The target was a nuclease from Burkholderiales, possibly a single domain of it.

Target sequence: MAALVWPAASHAWPARVQRVADGDTVWVQRLHITAPPGKPQLVRLQGIDAPEGCQAGGDAATQALRARVLNEVVELTPLGDDVHGRLLARVHLGGHDVGRDLVLQGLAWSYRYKGDPGPYAAEEAAARQARRGLFAAGAPEPQPPRAFRQQHGRCVYQHGHPQQRP

Starting minibinder sequence: MSEEELREALQAIYDEFMENMRKAQKVLEDFLEKVFNGGGEGVSEEEIREFFKNSIQNLIDWTKYFFYKVAAALQ

Computed backbone of the complex, before any changes:
């Protein structure tokens, strides 16, 4: 297998969450001793896949992440940039893995790639068994976000509110 | 975590916080020297306001981080 090996020695660093973009993406300002604060940096939570903002379950995931981390100081463990130039990072608040907690609550899926069920497969299974969030009884589980994007494109934001493309 | 591991973790967290506070003190001292001892144009009123607004936010953020690190160690 030709998998890339990430450096094991990446330093975690603190940042204030300035804005929550959707259920797996935030804007942060790295904490620095010198003023002024740096330009906000876009971060994707490693290992999870939240519904798109305009997708079923997207608002709930976005609002839950917002309630948990907005204006809080989180610890980021960087894993590199994704193909879109976003910082891919594991995010902790007070020692708790925020992405893991979202999956456990049924607000996001474990990130699946080519048969790999991802780092939170057990948490996803627990959320599914407990019928939390995305897995609630009485509604069909939404399609995976990748399939949703392929079918509907990216959400369009009007006055900060995500809409599906016509 | 053993009692000894907890004590070491708390010491490390405290040492990091205090070092950051010393660095913040230095930043404040350097800025105030510019305000009081700068020649010519000096530092504008808006720069002074922005500096202290940012300094207050930095203090809040570093204090939150300190206690979040303590909370993590106590789990």
């Amino acid at each position: 297998m030709a998998a890339l090996v990430w450096p094991a020695a990446s330093h975690a660093w603190p940042a204030r969450v300035q804005r929550v973009a959707d259920g797996d993406t935030v804007w942060v300002q790295r904490l620095h001793i010198t003023a002024p604060p740096g330009k906000p940096q876009l971060v994707r939570l490693q290992g999870i896949d939240a519904p798109e903002g305009c997708q079923a379950g997207g608002d709930a995931a976005t609002q839950a992440l917002r309630a948990r981390v907005l204006n809080e100081v989180v610890e980021l463990t960087p894993l590199g940039d994704d193909v879109h130039g976003r910082l891919l990072a594991r995010v902790h608040l007070g020692g708790h893995d925020v992405g893991r907690d979202l999956v456990l609550q049924g607000l996001a899926w474990s990130y699946r790639y080519k048969g790999d069920p991802g780092p939170y497969a057990a948490e996803e299974a627990a959320a599914r068994q407990a019928r939390r969030g995305l897995f609630a009884a009485g509604a069909p589980e939404p399609q995976p976000p990748r399939a949703f994007r392929q079918q509907h494109g990216r959400c369009v934001y009007q006055h900060g509110h995500p809409q599906q493309r016509p | 975590m053993s009692e000894e591991e907890l004590r070491e973790a708390l010491q490390a967290i405290y040492d990091e916080f205090m070092e950051n506070m010393r660095k913040a003190q230095k930043v404040l001292e350097d800025f105030l020297e510019k305000v009081f001892n700068g020649g010519g144009e000096g530092v504008s009123e808006e720069e002074i306001r922005e500096f202290f607004k940012n300094s207050i936010q930095n203090l809040i953020d570093w204090t939150k981080y300190f206690f979040y690190k303590v909370a993590a160690a106590l789990q």

All structures and outcomes described here were predicted by computer, and none was measured in an experiment.

## Variant 1: F51L, N58Q, D61E

The first variant made three swaps in the binder's second helix. F51 had no lasting contact with the target, N58 grazed target H32, I33 and A35, and D61 lay against target L31 and V73 while forming a salt bridge with R16.

Computed binding went down sharply, and the variant could not be placed reliably on the target. Longer side chains at 58 and 61 may have spoiled a close fit, but no single swap could be blamed.

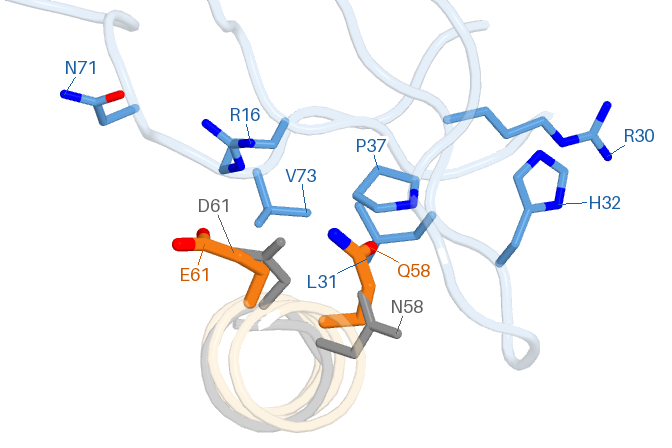
N58Q and D61E laid onto the earlier pose, with old side chains in gray, new ones in orange and target residues, including R16, L31 and V73, in blue. Throughout, dashed lines are the polar contacts of just the one model drawn; the discussion ignores those that don't recur across predictions.

## Variant 2: Y65R

Binder Y65, in the second helix, rested on target P14 and V73 and hydrogen-bonded to E75. With arginine there, the variant came out far behind in the prediction, with no dependable binding position. Although arginine could in principle pair with E75, its charged tip probably suited the nonpolar proline and valine poorly.

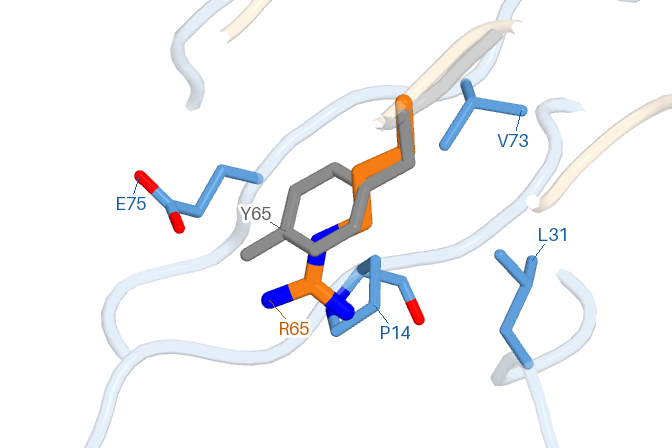
Y65R laid onto the earlier pose, beside target P14, L31, V73 and E75.

## Variant 3: E8A

E8, in the binder's first helix, had no lasting target contact. Trimming it to alanine left computed binding about level, and the starting design remained the incumbent. The alanine found no partner either, suggesting that this position lay outside the interface.

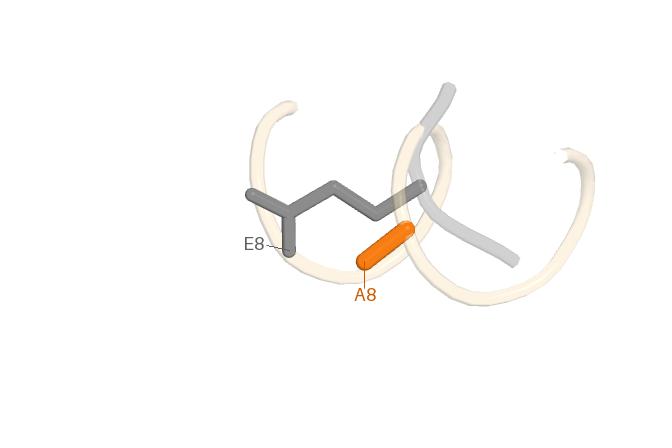
E8A, with no target residue near enough to draw.

## Variant 4: N54D, K64R, Y65D

Along the binder's second helix, N54 touched target P37, K64 leaned on target V73 and hydrogen-bonded to the backbone of N71, and Y65 met target P14, V73 and E75.

Swapping all three sent computed binding far down and left no trustworthy arrangement of the complex. Y65D was a plausible culprit, since it would put a negative charge beside both nonpolar residues and the acidic E75, but it was not tested alone.

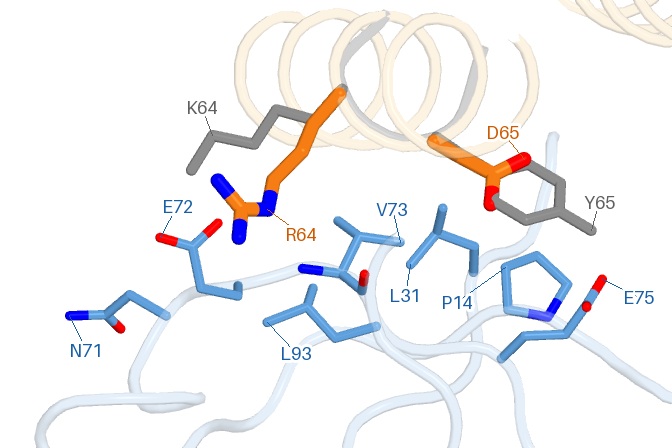
K64R and Y65D laid onto the earlier pose, near target P14, N71, V73 and E75.

## Variant 5: Y68N, K69R, A71K

Late in the second helix, binder Y68 hydrogen-bonded to target E72 and lay across V73, L93 and G94. Binder K69 and A71 had no consistent partners.

This variant came out ahead in the prediction and became the incumbent. N68 hydrogen-bonded to the backbone of target V73 and stayed against G94, while R69 brushed target E75 and K71 brushed target G94. A compact amide able to reach the backbone may have helped, though the gain belonged to the swaps as a group.

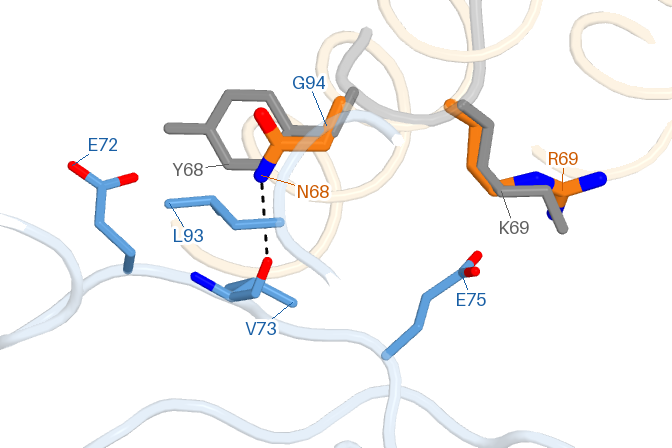
Y68N and K69R beside target E72, V73, E75, L93 and G94.

## Variant 6: W62H

In the incumbent, W62 extended from the middle of the second helix to the target loop residues L31, H32 and I33. Computed binding went up with histidine, and the swap was carried forward.

H62 still met L31 and I33 and now hydrogen-bonded to the backbone of H32. Binder K23, N58 and Y65 gained contacts with target T34, I33 and L31, respectively, while binder N20 lost target I33. The smaller, polar ring probably let the loop settle more snugly.

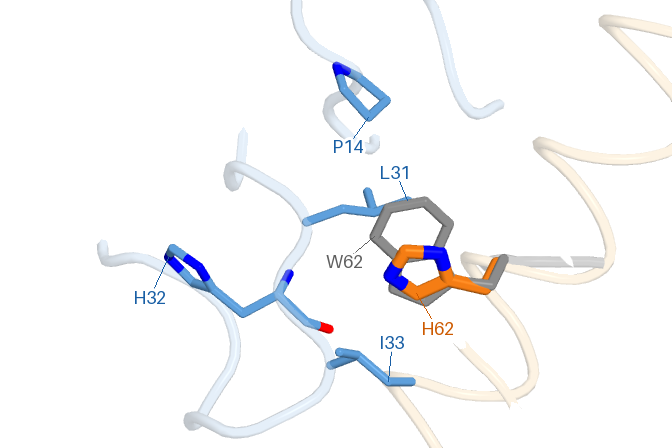
W62H with target P14, L31, H32 and I33.

## Variant 7: N68F

Phenylalanine replaced binder N68, which bonded to the backbone of target V73 and touched G94. The prediction put this variant far behind the incumbent.

F68 lay against target L93 and G94, but its side chain could not hydrogen-bond. Binder H62 also lost its backbone bond, and binder N54 and Y65 lost target P37 and L31, respectively. At this position, a small polar group seemed to be worth more than nonpolar bulk.

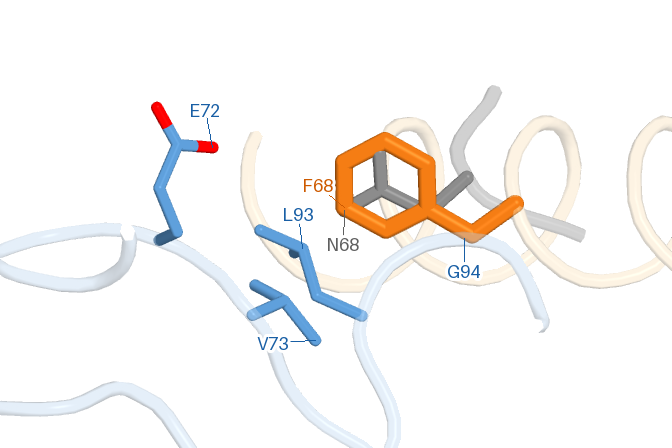
N68F among target E72, V73, L93 and G94.

## Variant 8: N58Q, D61E, K64R

Each swap preserved a binder residue's chemistry while enlarging it. N58 by now touched target I33 and P37 and bonded to the backbone of A35, D61 paired with target R16, and K64 bonded to the backbone of target N71.

Computed binding went down steeply, and the binder's placement became uncertain. As in variant 1, which shared N58Q and D61E, side-chain reach may have mattered, because polar contacts depend on distance and angle. The individual effects remained unresolved.

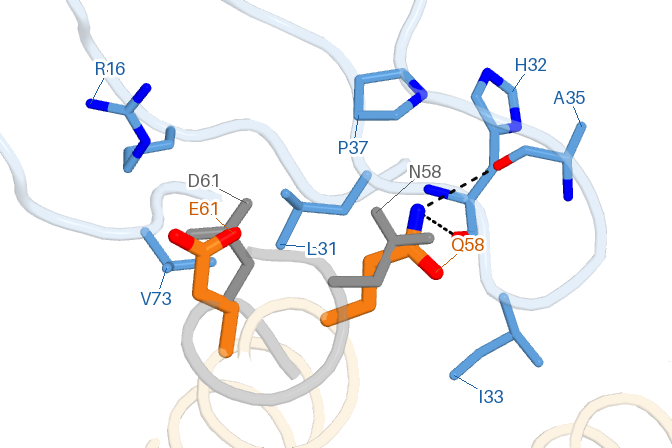
N58Q and D61E near target R16, I33, A35, P37 and V73.

## Variant 9: Q57E

Binder Q57, in the second helix, nestled against target R16 and P37. Its acidic counterpart, glutamate, came out behind in the prediction.

Despite the nearby arginine, E57 held no lasting contact. Binder N54 lost target P36, and binder N58 lost both target I33 and its bond to A35. The charged group may have preferred water to this site.

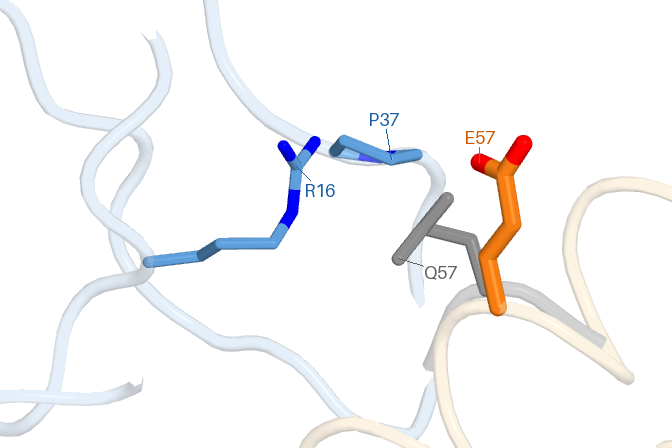
Q57E beside target R16 and P37.

## Variant 10: Q57M

Methionine next replaced the same glutamine beside target R16 and P37. Computed binding went down.

M57 kept P37 but lost R16. Binder K23 also lost target T34, although binder R69 gained a salt bridge with target E75. A nonpolar chain apparently suited the proline without replacing what the amide offered next to the arginine.

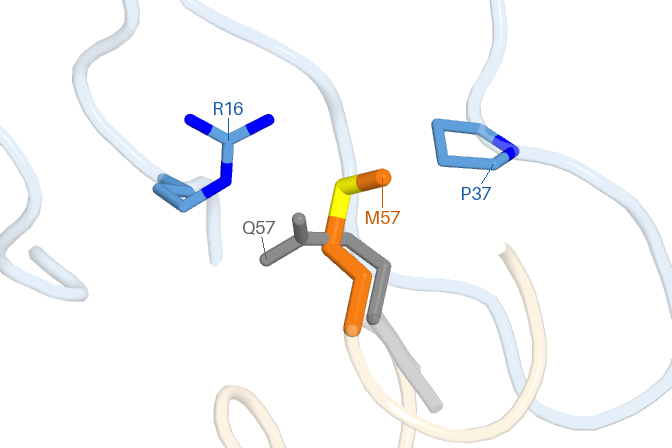
Q57M with target R16 and P37.

## Variant 11: Q57H

This swap put a ring where binder Q57 met target R16 and P37. The variant came out far behind in the prediction.

H57 held on to neither residue, and binder K23 and N58 lost target T34 and I33, respectively. Binder R69 again paired with target E75. The stiffer ring perhaps lacked glutamine's reach, though the contacts did not explain why this drop was so large.

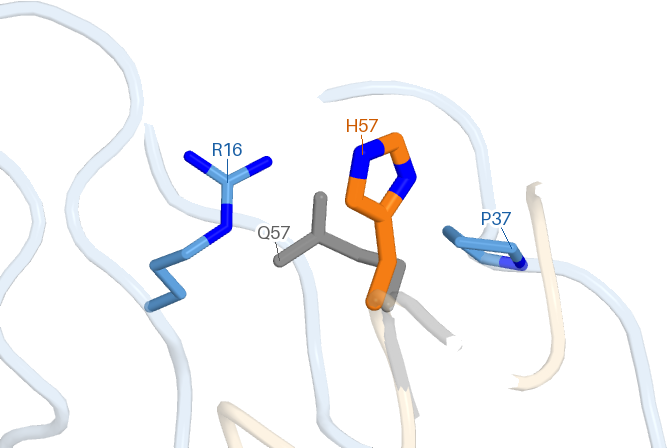
Q57H near target R16 and P37.

## Variant 12: Q57K

Lysine brought a flexible, positive side chain to binder position 57, where glutamine touched target R16 and P37. Computed binding went down, so Q57 stayed.

K57 still reached P37 but placed its charge near the positive R16, and binder N58 lost target I33. Repulsion likely contributed. Across these swaps, only neutral, polar glutamine sat comfortably against both neighbors.

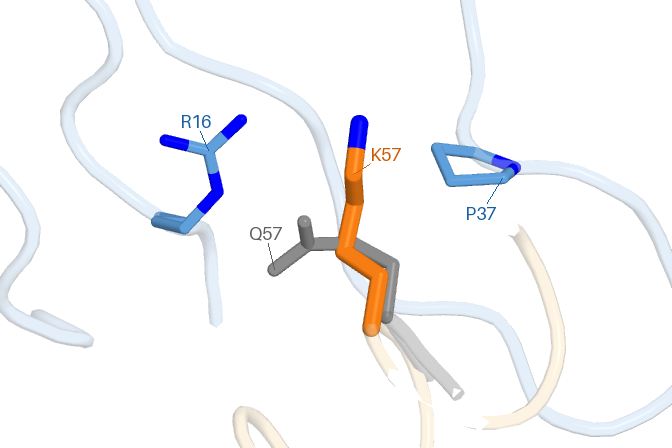
Q57K alongside target R16 and P37.

## Variant 13: K64E

This swap reversed the charge of binder K64, which lay on target V73 and bonded to the backbone of N71. The result fell far behind in the prediction, and no convincing complex emerged. Lysine can donate a hydrogen bond to a backbone carbonyl, whereas charged glutamate cannot, and the acidic target E72 may also have repelled it.

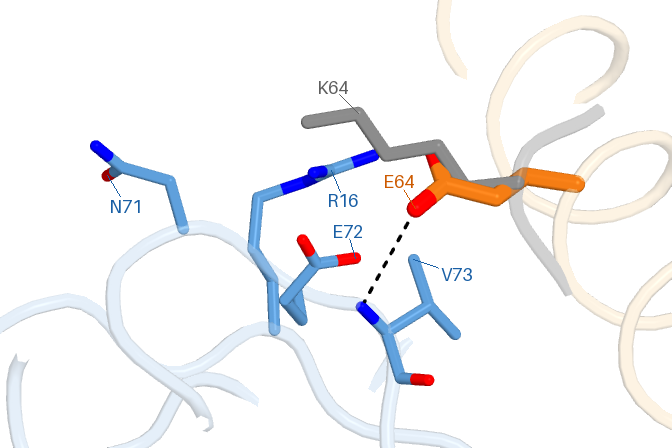
K64E with target R16, N71, E72 and V73.

## Variant 14: K23Q

From the binder's first helix, K23 reached target I33 and T34. With glutamine in its place, computed binding went down.

Q23 retained only I33, and binder N58 lost target I33 and its bond to A35. Lysine's longer carbon chain may have steadied the target loop for the second helix to grip.

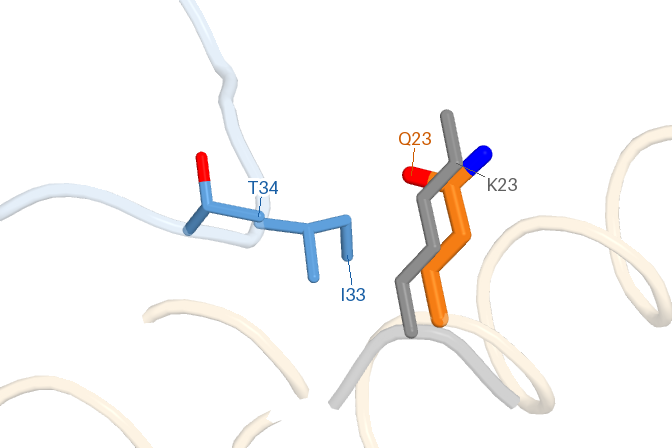
K23Q beside target I33 and T34.

## Variant 15: Y65L

In the incumbent, Y65 covered target P14, L31, V73 and E75 and hydrogen-bonded to E75. Leucine came out ahead in the prediction, making this variant the new incumbent.

L65 touched the same residues without the hydrogen bond. Binder R69 now formed a salt bridge with target E75, and binder N20 regained target I33. Leucine probably satisfied the nonpolar patch, unlike the charged residues tried here, while leaving E75 available to R69.

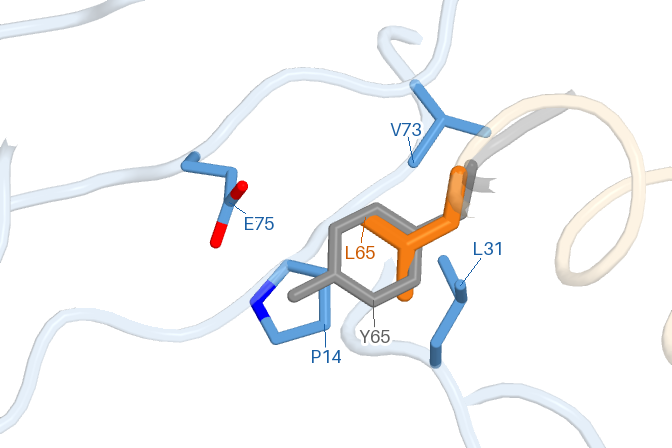
Y65L against target P14, L31, V73 and E75.

## Variant 16: N20S, K23G, D61Q

Two swaps shortened binder N20 and K23, which both touched target I33, with K23 also reaching T34. The third neutralized binder D61, the partner of target R16.

Computed binding went down heavily, leaving no reliable placement. The lost charge pair, thinner support for the target loop and glycine's tendency to loosen helices could each have contributed.

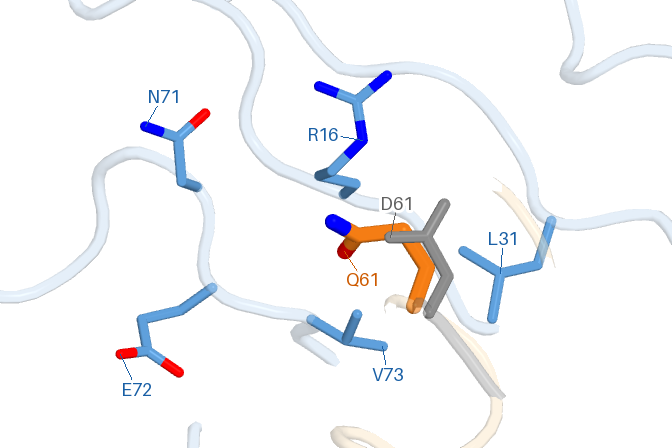
D61Q laid onto the earlier pose, near target R16, L31 and V73.

## Variant 17: N20Q, L59W, R69E

Binder N20 rested against target I33, which L59 only skimmed from the second helix, and binder R69 paired with target E75. With all three swapped, the variant came out far behind in the prediction.

Its position on the target was unresolved. E69 may have repelled E75, or the larger residues at 20 and 59 may have crowded I33, but these effects could not be separated.

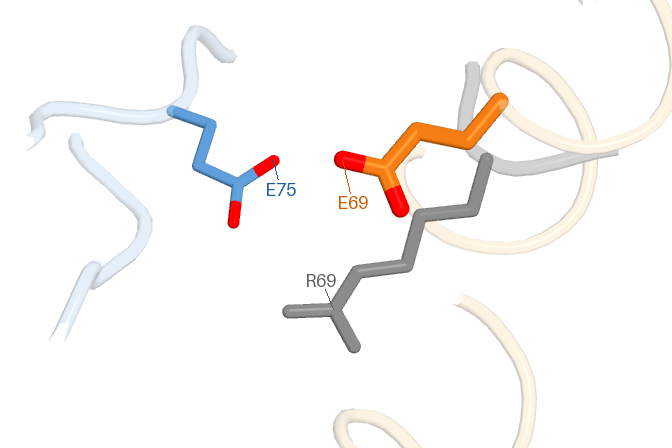
R69E beside target E75.

## The resulting design

The best design was variant 15, carrying W62H, Y65L, Y68N, K69R and A71K. It came out far ahead of the starting design in the prediction, with a confidently modelled interface.

Final sequence: MSEEELREALQAIYDEFMENMRKAQKVLEDFLEKVFNGGGEGVSEEEIREFFKNSIQNLIDHTKLFFNRVKAALQ

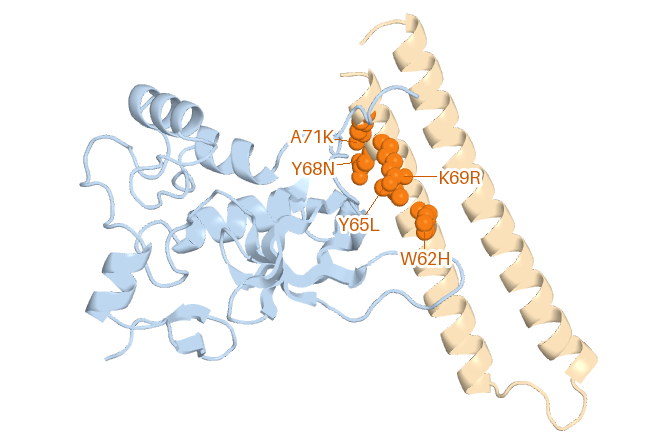
The whole final complex, with the target in pale blue, the binder in pale orange and side chains that differ from the start as orange spheres.

## What the predictions favored

The binder's second helix carried most of the interface. The predictions favored nonpolar leucine at 65, against target P14, L31 and V73. On either side sat complementary charges, with binder D61 facing target R16 and binder R69 facing target E75, although neither was changed alone.

Around this center, the favored side chains hydrogen-bonded to the target's backbone: binder N58 to A35, H62 to H32, K64 to N71 and N68 to V73. Single swaps supported the choices at 62, 64 and 68. Binder Q75 also bonded to the backbone of target G94 but was never varied.

Along the target loop from I33 to P37, the first helix contributed N20, K23, A24 and V27, and the second added N54 and Q57. Lysine was preferred to glutamine at 23, and glutamine to every alternative tried at 57.

The predictions argued against a charge at binder position 65, an acid at 64, and bulky aromatics at 62 and 68. Variants that lengthened 58 and 61, neutralized 61 or reversed the charge at 69 also fared poorly, though always alongside other swaps. Overall, computed binding favored a compact nonpolar center surrounded by polar side chains whose length and charge matched their partners.